Engineer: The starting design is a 91-residue minibinder: GLSEEEVKERLKEIFNGGEFFDEEVFKRLKDIYKFLREIAGKKLSKKEIKKIKKKLKKLMKKNKVSFDFVMEMLIQDEEVFEILEKIKKAQ

Its target is the copper chaperone PCu(A)C from Comamonas: MRPLFPSLLAAFAFATASSAFAHVTVSNPWARATVAQQQASGVFMELRSAHDNAQLVGVKTDAASSAEVHEMRMEDNVMKMRAVPSVSLPSGQTVSLKPGGYHIMLMGLKKPLTAGENVDLTLEVLHADGAKESIAVSAPVRALAPAASAHPPASGGHQHQH

How does the binder sit?

Analyst: All structures and binding effects here are computed rather than measured. Binder loop residues K64 and S66 form backbone hydrogen bonds with M79, in a target strand. Binder F69 lies against target M72, M79, K80 and M81, while binder E72 reaches target H70 and H103. Binder I75 and Q76 sit by target A40, and binder N16 and F20 meet target R32 and P99, respectively.

Engineer: Take E to D at position 78, in binder helix 5, where the glutamate grazes target Q37. Is this predicted to make a weaker binder?

Analyst: No, predicted binding is about unchanged. The pose shifts and the shorter acid rests against target Q37, with no evident benefit. The starting design remains the parent, the one each replacement is made in until something improves on it.

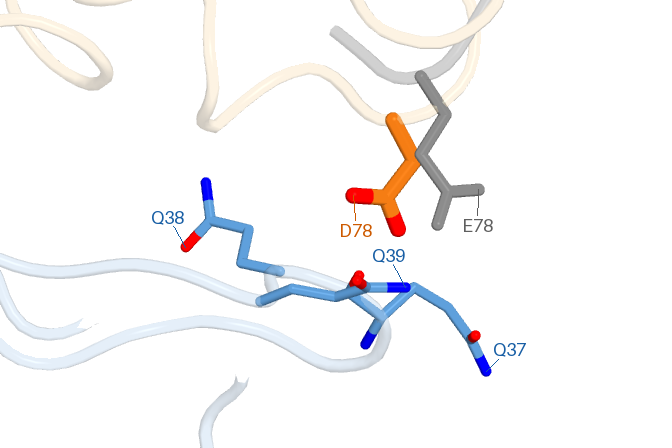
E to D at position 78 near target Q37, Q38 and Q39, with the old side chain gray, the new one orange and target residues blue. Only one of the repeated predictions is pictured each time, with dashes for its possible hydrogen bonds; the text follows the consensus of the predictions, so the two can differ.

Engineer: Next come N to Y at position 16 and F to E at position 69. The asparagine touches target R32 and L144, and the phenylalanine covers the methionine patch around target M79. What happens to predicted affinity?

Analyst: It falls sharply, and the binder cannot be placed reliably. Putting a charge against nonpolar methionines is a plausible cause, but the two replacements are not separated.

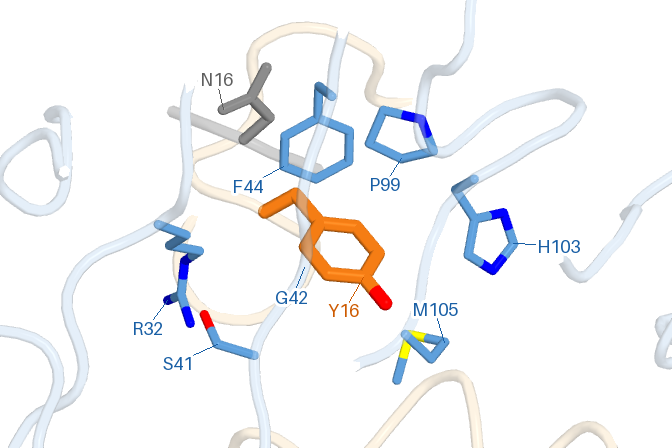
N to Y at position 16, with target residues including R32, F44 and P99.

Engineer: Consider E to T at position 9, which has no steady contact, with E to D at position 72. Binder E72, in helix 4, hydrogen-bonds to target H70 and H103 and leans on H70, M81 and M105. Is this design expected to bind less or more avidly than the parent?

Analyst: Less avidly. In a shifted pose, binder T9 touches target A148, while D72 keeps only the bond to target H70 and contact with M81. Shorter reach may be responsible.

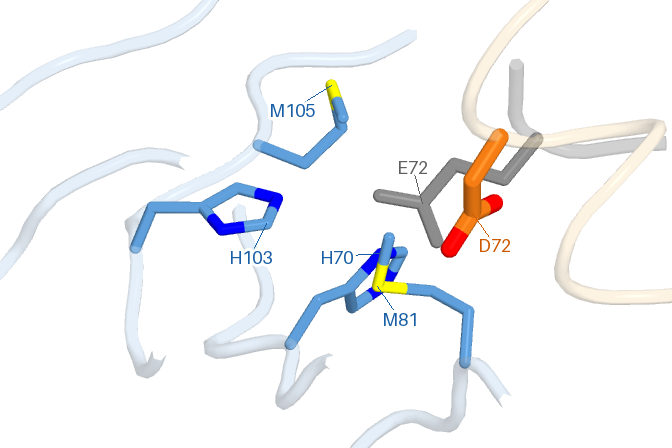
E to D at position 72, with target H70, M81, H103 and M105.

Engineer: Does E to D at position 72 alone, at that histidine site, weaken predicted binding?

Analyst: Yes, it does. Aspartate bonds to both target histidines and touches M81, but no longer nestles against H70 or M105. The pose shifts, bringing binder I75 to target M105. Keeping the charge apparently cannot make up for losing a methylene.

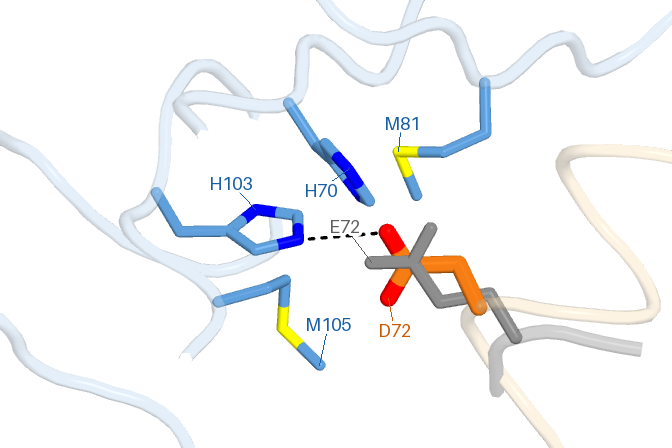
E to D at position 72 beside target H70, M81, H103 and M105.

Engineer: What happens to modelled affinity with E to Q at position 6, in helix 1, and E to D at position 19, in a loop? Neither glutamate has a steady target contact.

Analyst: It holds about steady. Neither new residue engages the target either, which probably explains the tolerance.

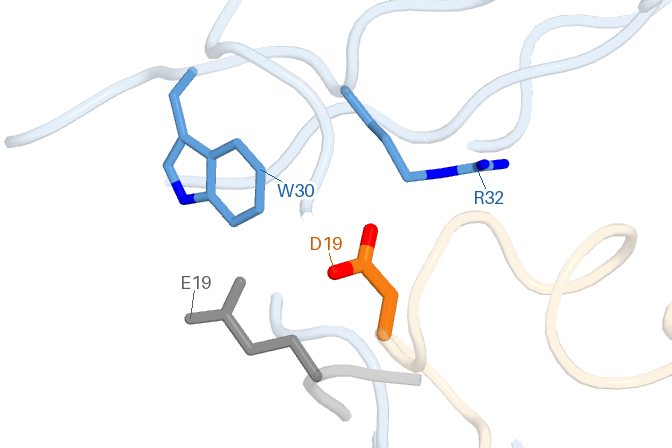
E to D at position 19 near target W30 and R32, with the old binder laid onto the new pose.

Engineer: Now pair N to D at position 16, by target R32 and L144, with S to F at position 66. The serine touches target K80 and pairs its backbone with M79. Is predicted binding less or more avid?

Analyst: Far less avid, and no dependable pose emerges. A bulky ring might disturb the backbone pairing, but there are no contacts to show which replacement is responsible.

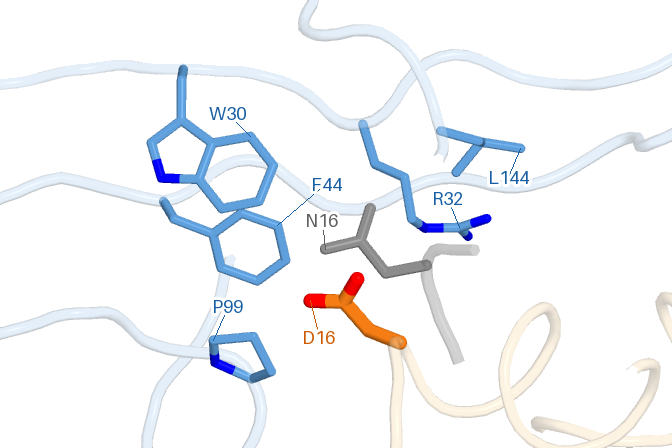
N to D at position 16 near target W30, R32 and L144, with the variant laid onto the earlier design's pose.

Engineer: Take E to K at position 9, which lacks a steady partner, and E to N at position 72, which bonds to the target histidines. Is the design predicted to be weaker?

Analyst: Yes, weaker. Binder K9 finds no partner, and N72 keeps only target M81. The pose shifts, and binder N16 meets target P99. Losing both the histidine bonds and much of the packing is the likely cost.

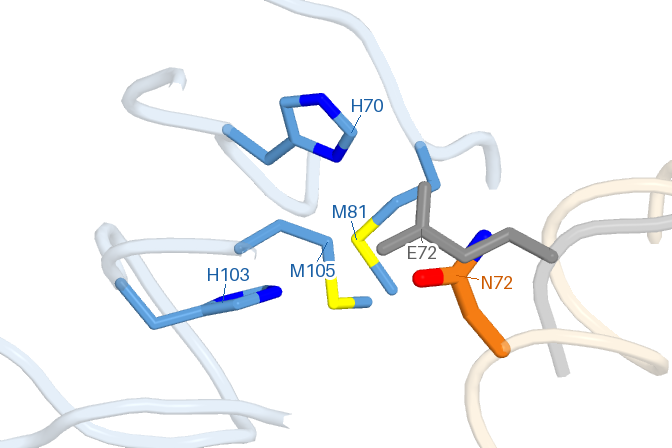
E to N at position 72, with target H70, M81, H103 and M105.

Engineer: What happens to predicted affinity with E to M at position 72, exchanging that histidine-bonding acid for a flexible nonpolar chain?

Analyst: It falls. The binder shifts and its methionine lies against target F44, M81, H103 and M105. That packing apparently does not repay the lost hydrogen bonds.

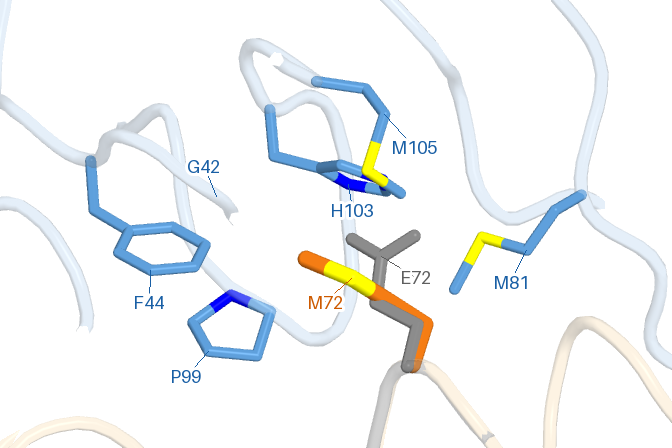
E to M at position 72 near target F44, M81, H103 and M105, with the old binder laid onto the new pose.

Engineer: Combine E to Q at position 6, free of steady contacts, with E to D at position 72, at the histidines. Should we expect less or more avid binding?

Analyst: Less avid, in the prediction. Binder Q6 stays unengaged, the pose moves, and D72 retains just target H70 and M81. This agrees with the aspartate replacement alone.

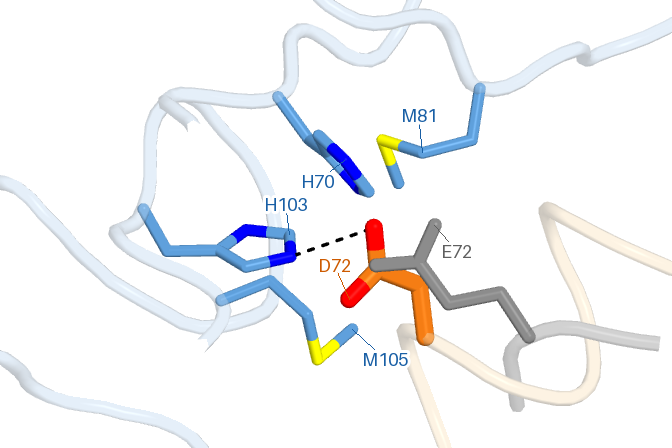
E to D at position 72 among target H70, M81, H103 and M105.

Engineer: Does E to S at position 19, another residue without a steady partner, weaken modelled binding when joined by E to Q at position 72, at the histidines?

Analyst: Yes. Binder S19 makes no lasting contact. Q72 keeps target M81, M105 and the H70 bond, but loses H103. Glutamine has glutamate's reach, so length alone seems insufficient; a carboxylate, accepting hydrogen bonds on both oxygens, may suit the histidine pair better.

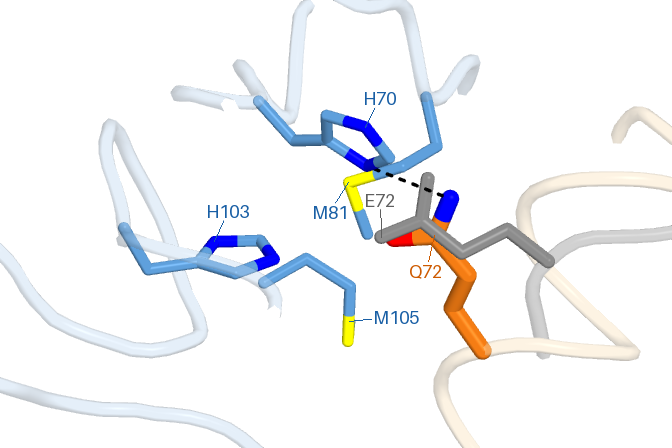
E to Q at position 72, with target H70, M81, H103 and M105.

Engineer: Next are K to L at position 64 and E to F at position 72. The lysine touches target N77 and V78 and bonds to the M79 backbone; the glutamate holds the histidines. What happens to predicted affinity?

Analyst: It holds about steady, so the parent stays. Leucine preserves the lysine's contacts. Phenylalanine covers target H70, M81, M105 and M107, and binder M73 gains target M81. Broad aromatic packing may substitute for the hydrogen bonds, although the leucine could also be compensating.

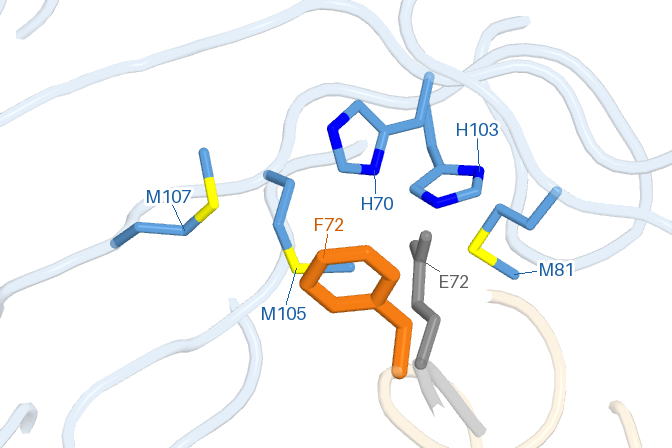
E to F at position 72, with target H70, M81, H103, M105 and M107.

Engineer: Consider Q to G at position 76 and E to A at position 78. The loop glutamine touches target Q38 and A40 and bonds to the backbone of Q39 and A40; the glutamate grazes target Q37. Is predicted binding less or more avid?

Analyst: More avid, and this design becomes the parent. Glycine only brushes target R32, L144 and A145, while alanine settles on target V35. The pose shifts: binder I14 gains a backbone bond to target R32, and binder N16 and M73 meet target P99 and M81, respectively, though binder F20 leaves P99. Smaller residues may let the binder reseat, but neither earns separate credit.

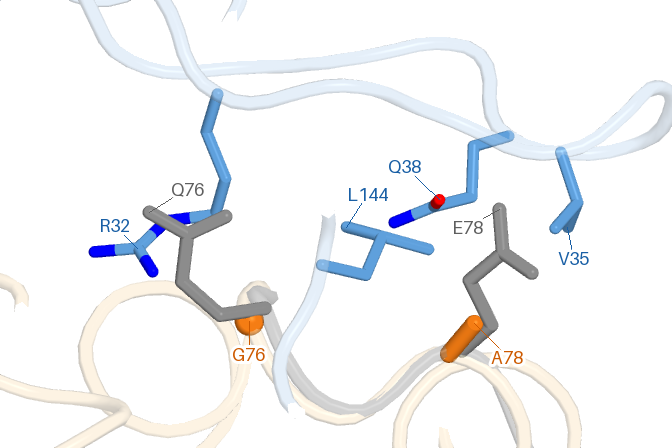
Q to G at position 76 and E to A at position 78 near target R32, V35, Q38 and L144, with the old binder laid onto the new pose.

Engineer: Does F to W at position 81, where helix 5 rests on target Q38, weaken predicted binding?

Analyst: No, it strengthens it, and the replacement is carried forward. Tryptophan lies against target A40. Binder N16 trades target P99 for W30 and a hydrogen bond to R142, and binder I75 gains target R32. The larger ring may improve the fit beyond its own site.

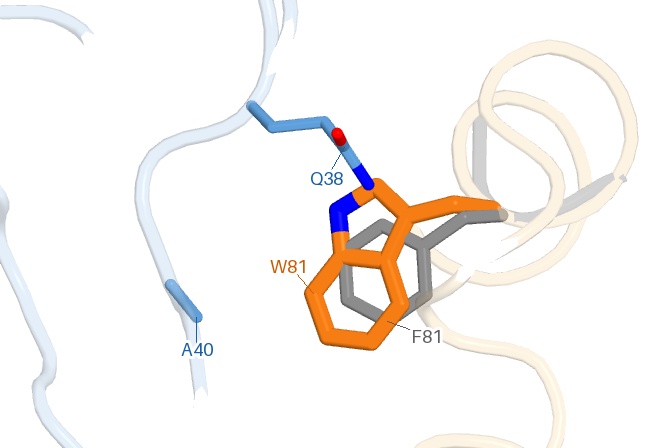
F to W at position 81 near target Q38 and A40, with the old binder laid onto the new pose.

Engineer: What happens to modelled affinity with F to W at position 20 and S to E at position 66? In this parent, the loop phenylalanine touches target K98 and P99, and the serine still meets target M79 and K80.

Analyst: It rises, giving a new parent. Tryptophan extends its coverage to target G100. Glutamate keeps the serine's contacts and adds salt bridges to target K80 and R82. Binder F15 gains a backbone bond to target R32, while binder N16 regains target P99 and releases R142. Wider packing and complementary charge could both contribute.

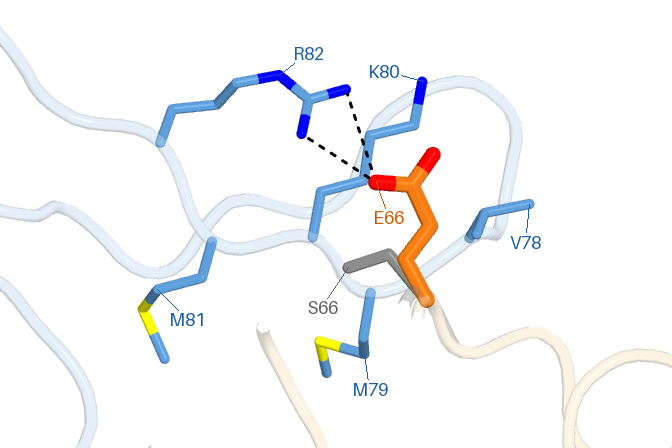
S to E at position 66, with target V78, M79, K80, M81 and R82.

Engineer: Take I to T at position 75. This loop isoleucine sits against target R32, A40 and S41, with a backbone bond to Q38. Is binding expected to be less or more avid?

Analyst: Less avid. Threonine keeps target Q38 and A40 but loses R32 and S41, although binder W81 picks up target Q39. The smaller, more polar side chain probably fills the site less well.

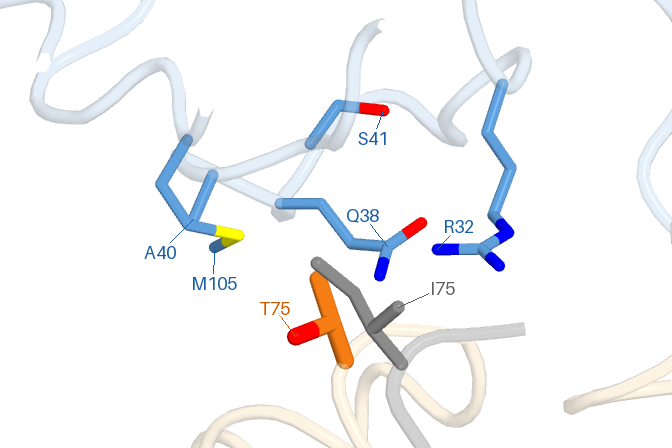
I to T at position 75, with target R32, Q38, A40 and S41.

Engineer: Binder E72 still bonds to both target histidines and touches M81 and M105. Does E to S at position 72 weaken predicted binding?

Analyst: Yes, it does. Serine keeps target M81 and the H103 bond but loses H70 and M105. Binder E66 also loses target R82, and binder A78 loses target V35. Serine seems too small to span the site.

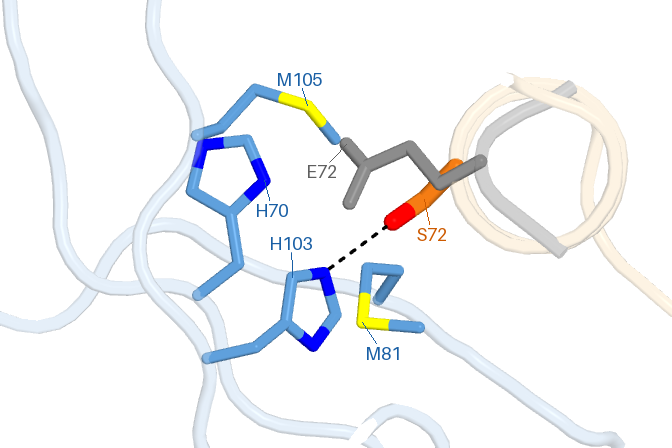
E to S at position 72, with target H70, M81, H103 and M105.

Engineer: What happens to computed affinity with N to Y at position 16 and W to N at position 20? The asparagine touches target W30 and P99, and the tryptophan covers target K98, P99 and G100.

Analyst: It falls. Binder Y16 keeps only target W30, and binder N20 only target K98. Both let go of target P99, a plausible cost that cannot be assigned to either alone.

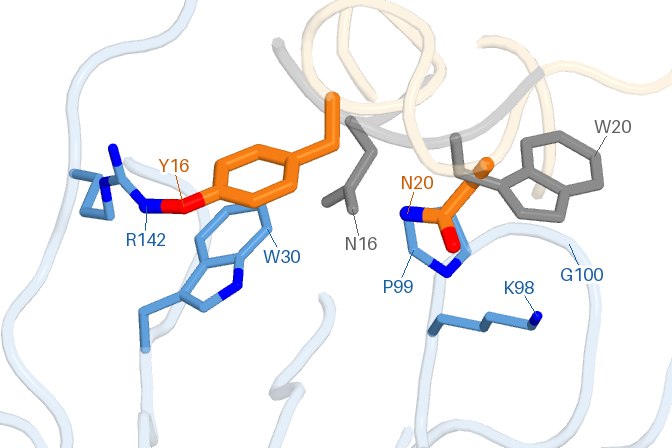
N to Y at position 16 and W to N at position 20 near target W30, K98, P99 and G100, with the old binder laid onto the new pose.

Engineer: Pair N to D at position 16, against target W30 and P99, with D to N at position 68, which skims target M81. Is predicted binding less or more avid?

Analyst: About equally avid, so the parent stays. Both positions keep their contacts, and binder F15 adds target P99. These similarly shaped residues seem interchangeable here. That casts suspicion on phenylalanine at position 66 in the earlier design containing D16, though its parent differs.

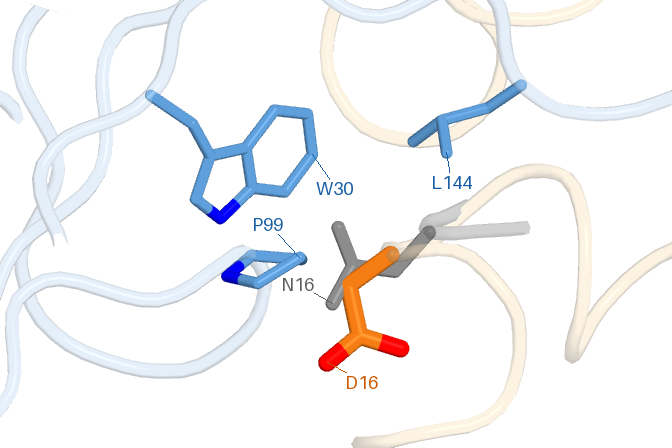
N to D at position 16, with target W30, P99 and L144.

Engineer: Which design is best overall?

Analyst: The one carrying W20, E66, G76, A78 and W81. It is predicted to bind far better than the starting design, with a confidently modelled interface: GLSEEEVKERLKEIFNGGEWFDEEVFKRLKDIYKFLREIAGKKLSKKEIKKIKKKLKKLMKKNKVEFDFVMEMLIGDAEVWEILEKIKKAQ

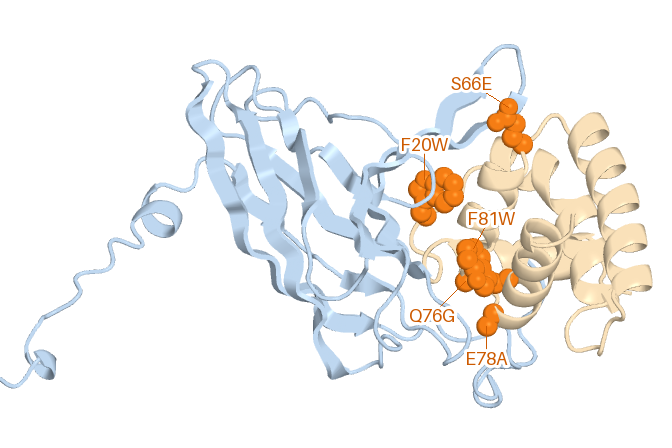
The whole final complex, with the target pale blue, the binder pale orange and side chains that differ from the start as orange spheres.

Engineer: What does this target want from a binder?

Analyst: The predictions favor backbone pairing from binder positions 64 and 66 to target M79, with binder F69 covering the nearby methionines. They favor an acid at 66 facing target K80 and R82, together with tryptophan at 20 over target P99. Around target R32 to S41, they favor isoleucine at binder position 75, small residues at 76 and 78 as a pair, and tryptophan at 81.

At binder position 72, glutamate suits the target histidines, and phenylalanine is tolerated alongside leucine at 64. Designs with aspartate, asparagine, glutamine, methionine or serine at 72 are all predicted to bind more weakly. The predictions also argue against threonine at 75 and, on the evidence of paired replacements only, against tyrosine at 16, asparagine at 20, a bulky ring at 66 and an acid at 69.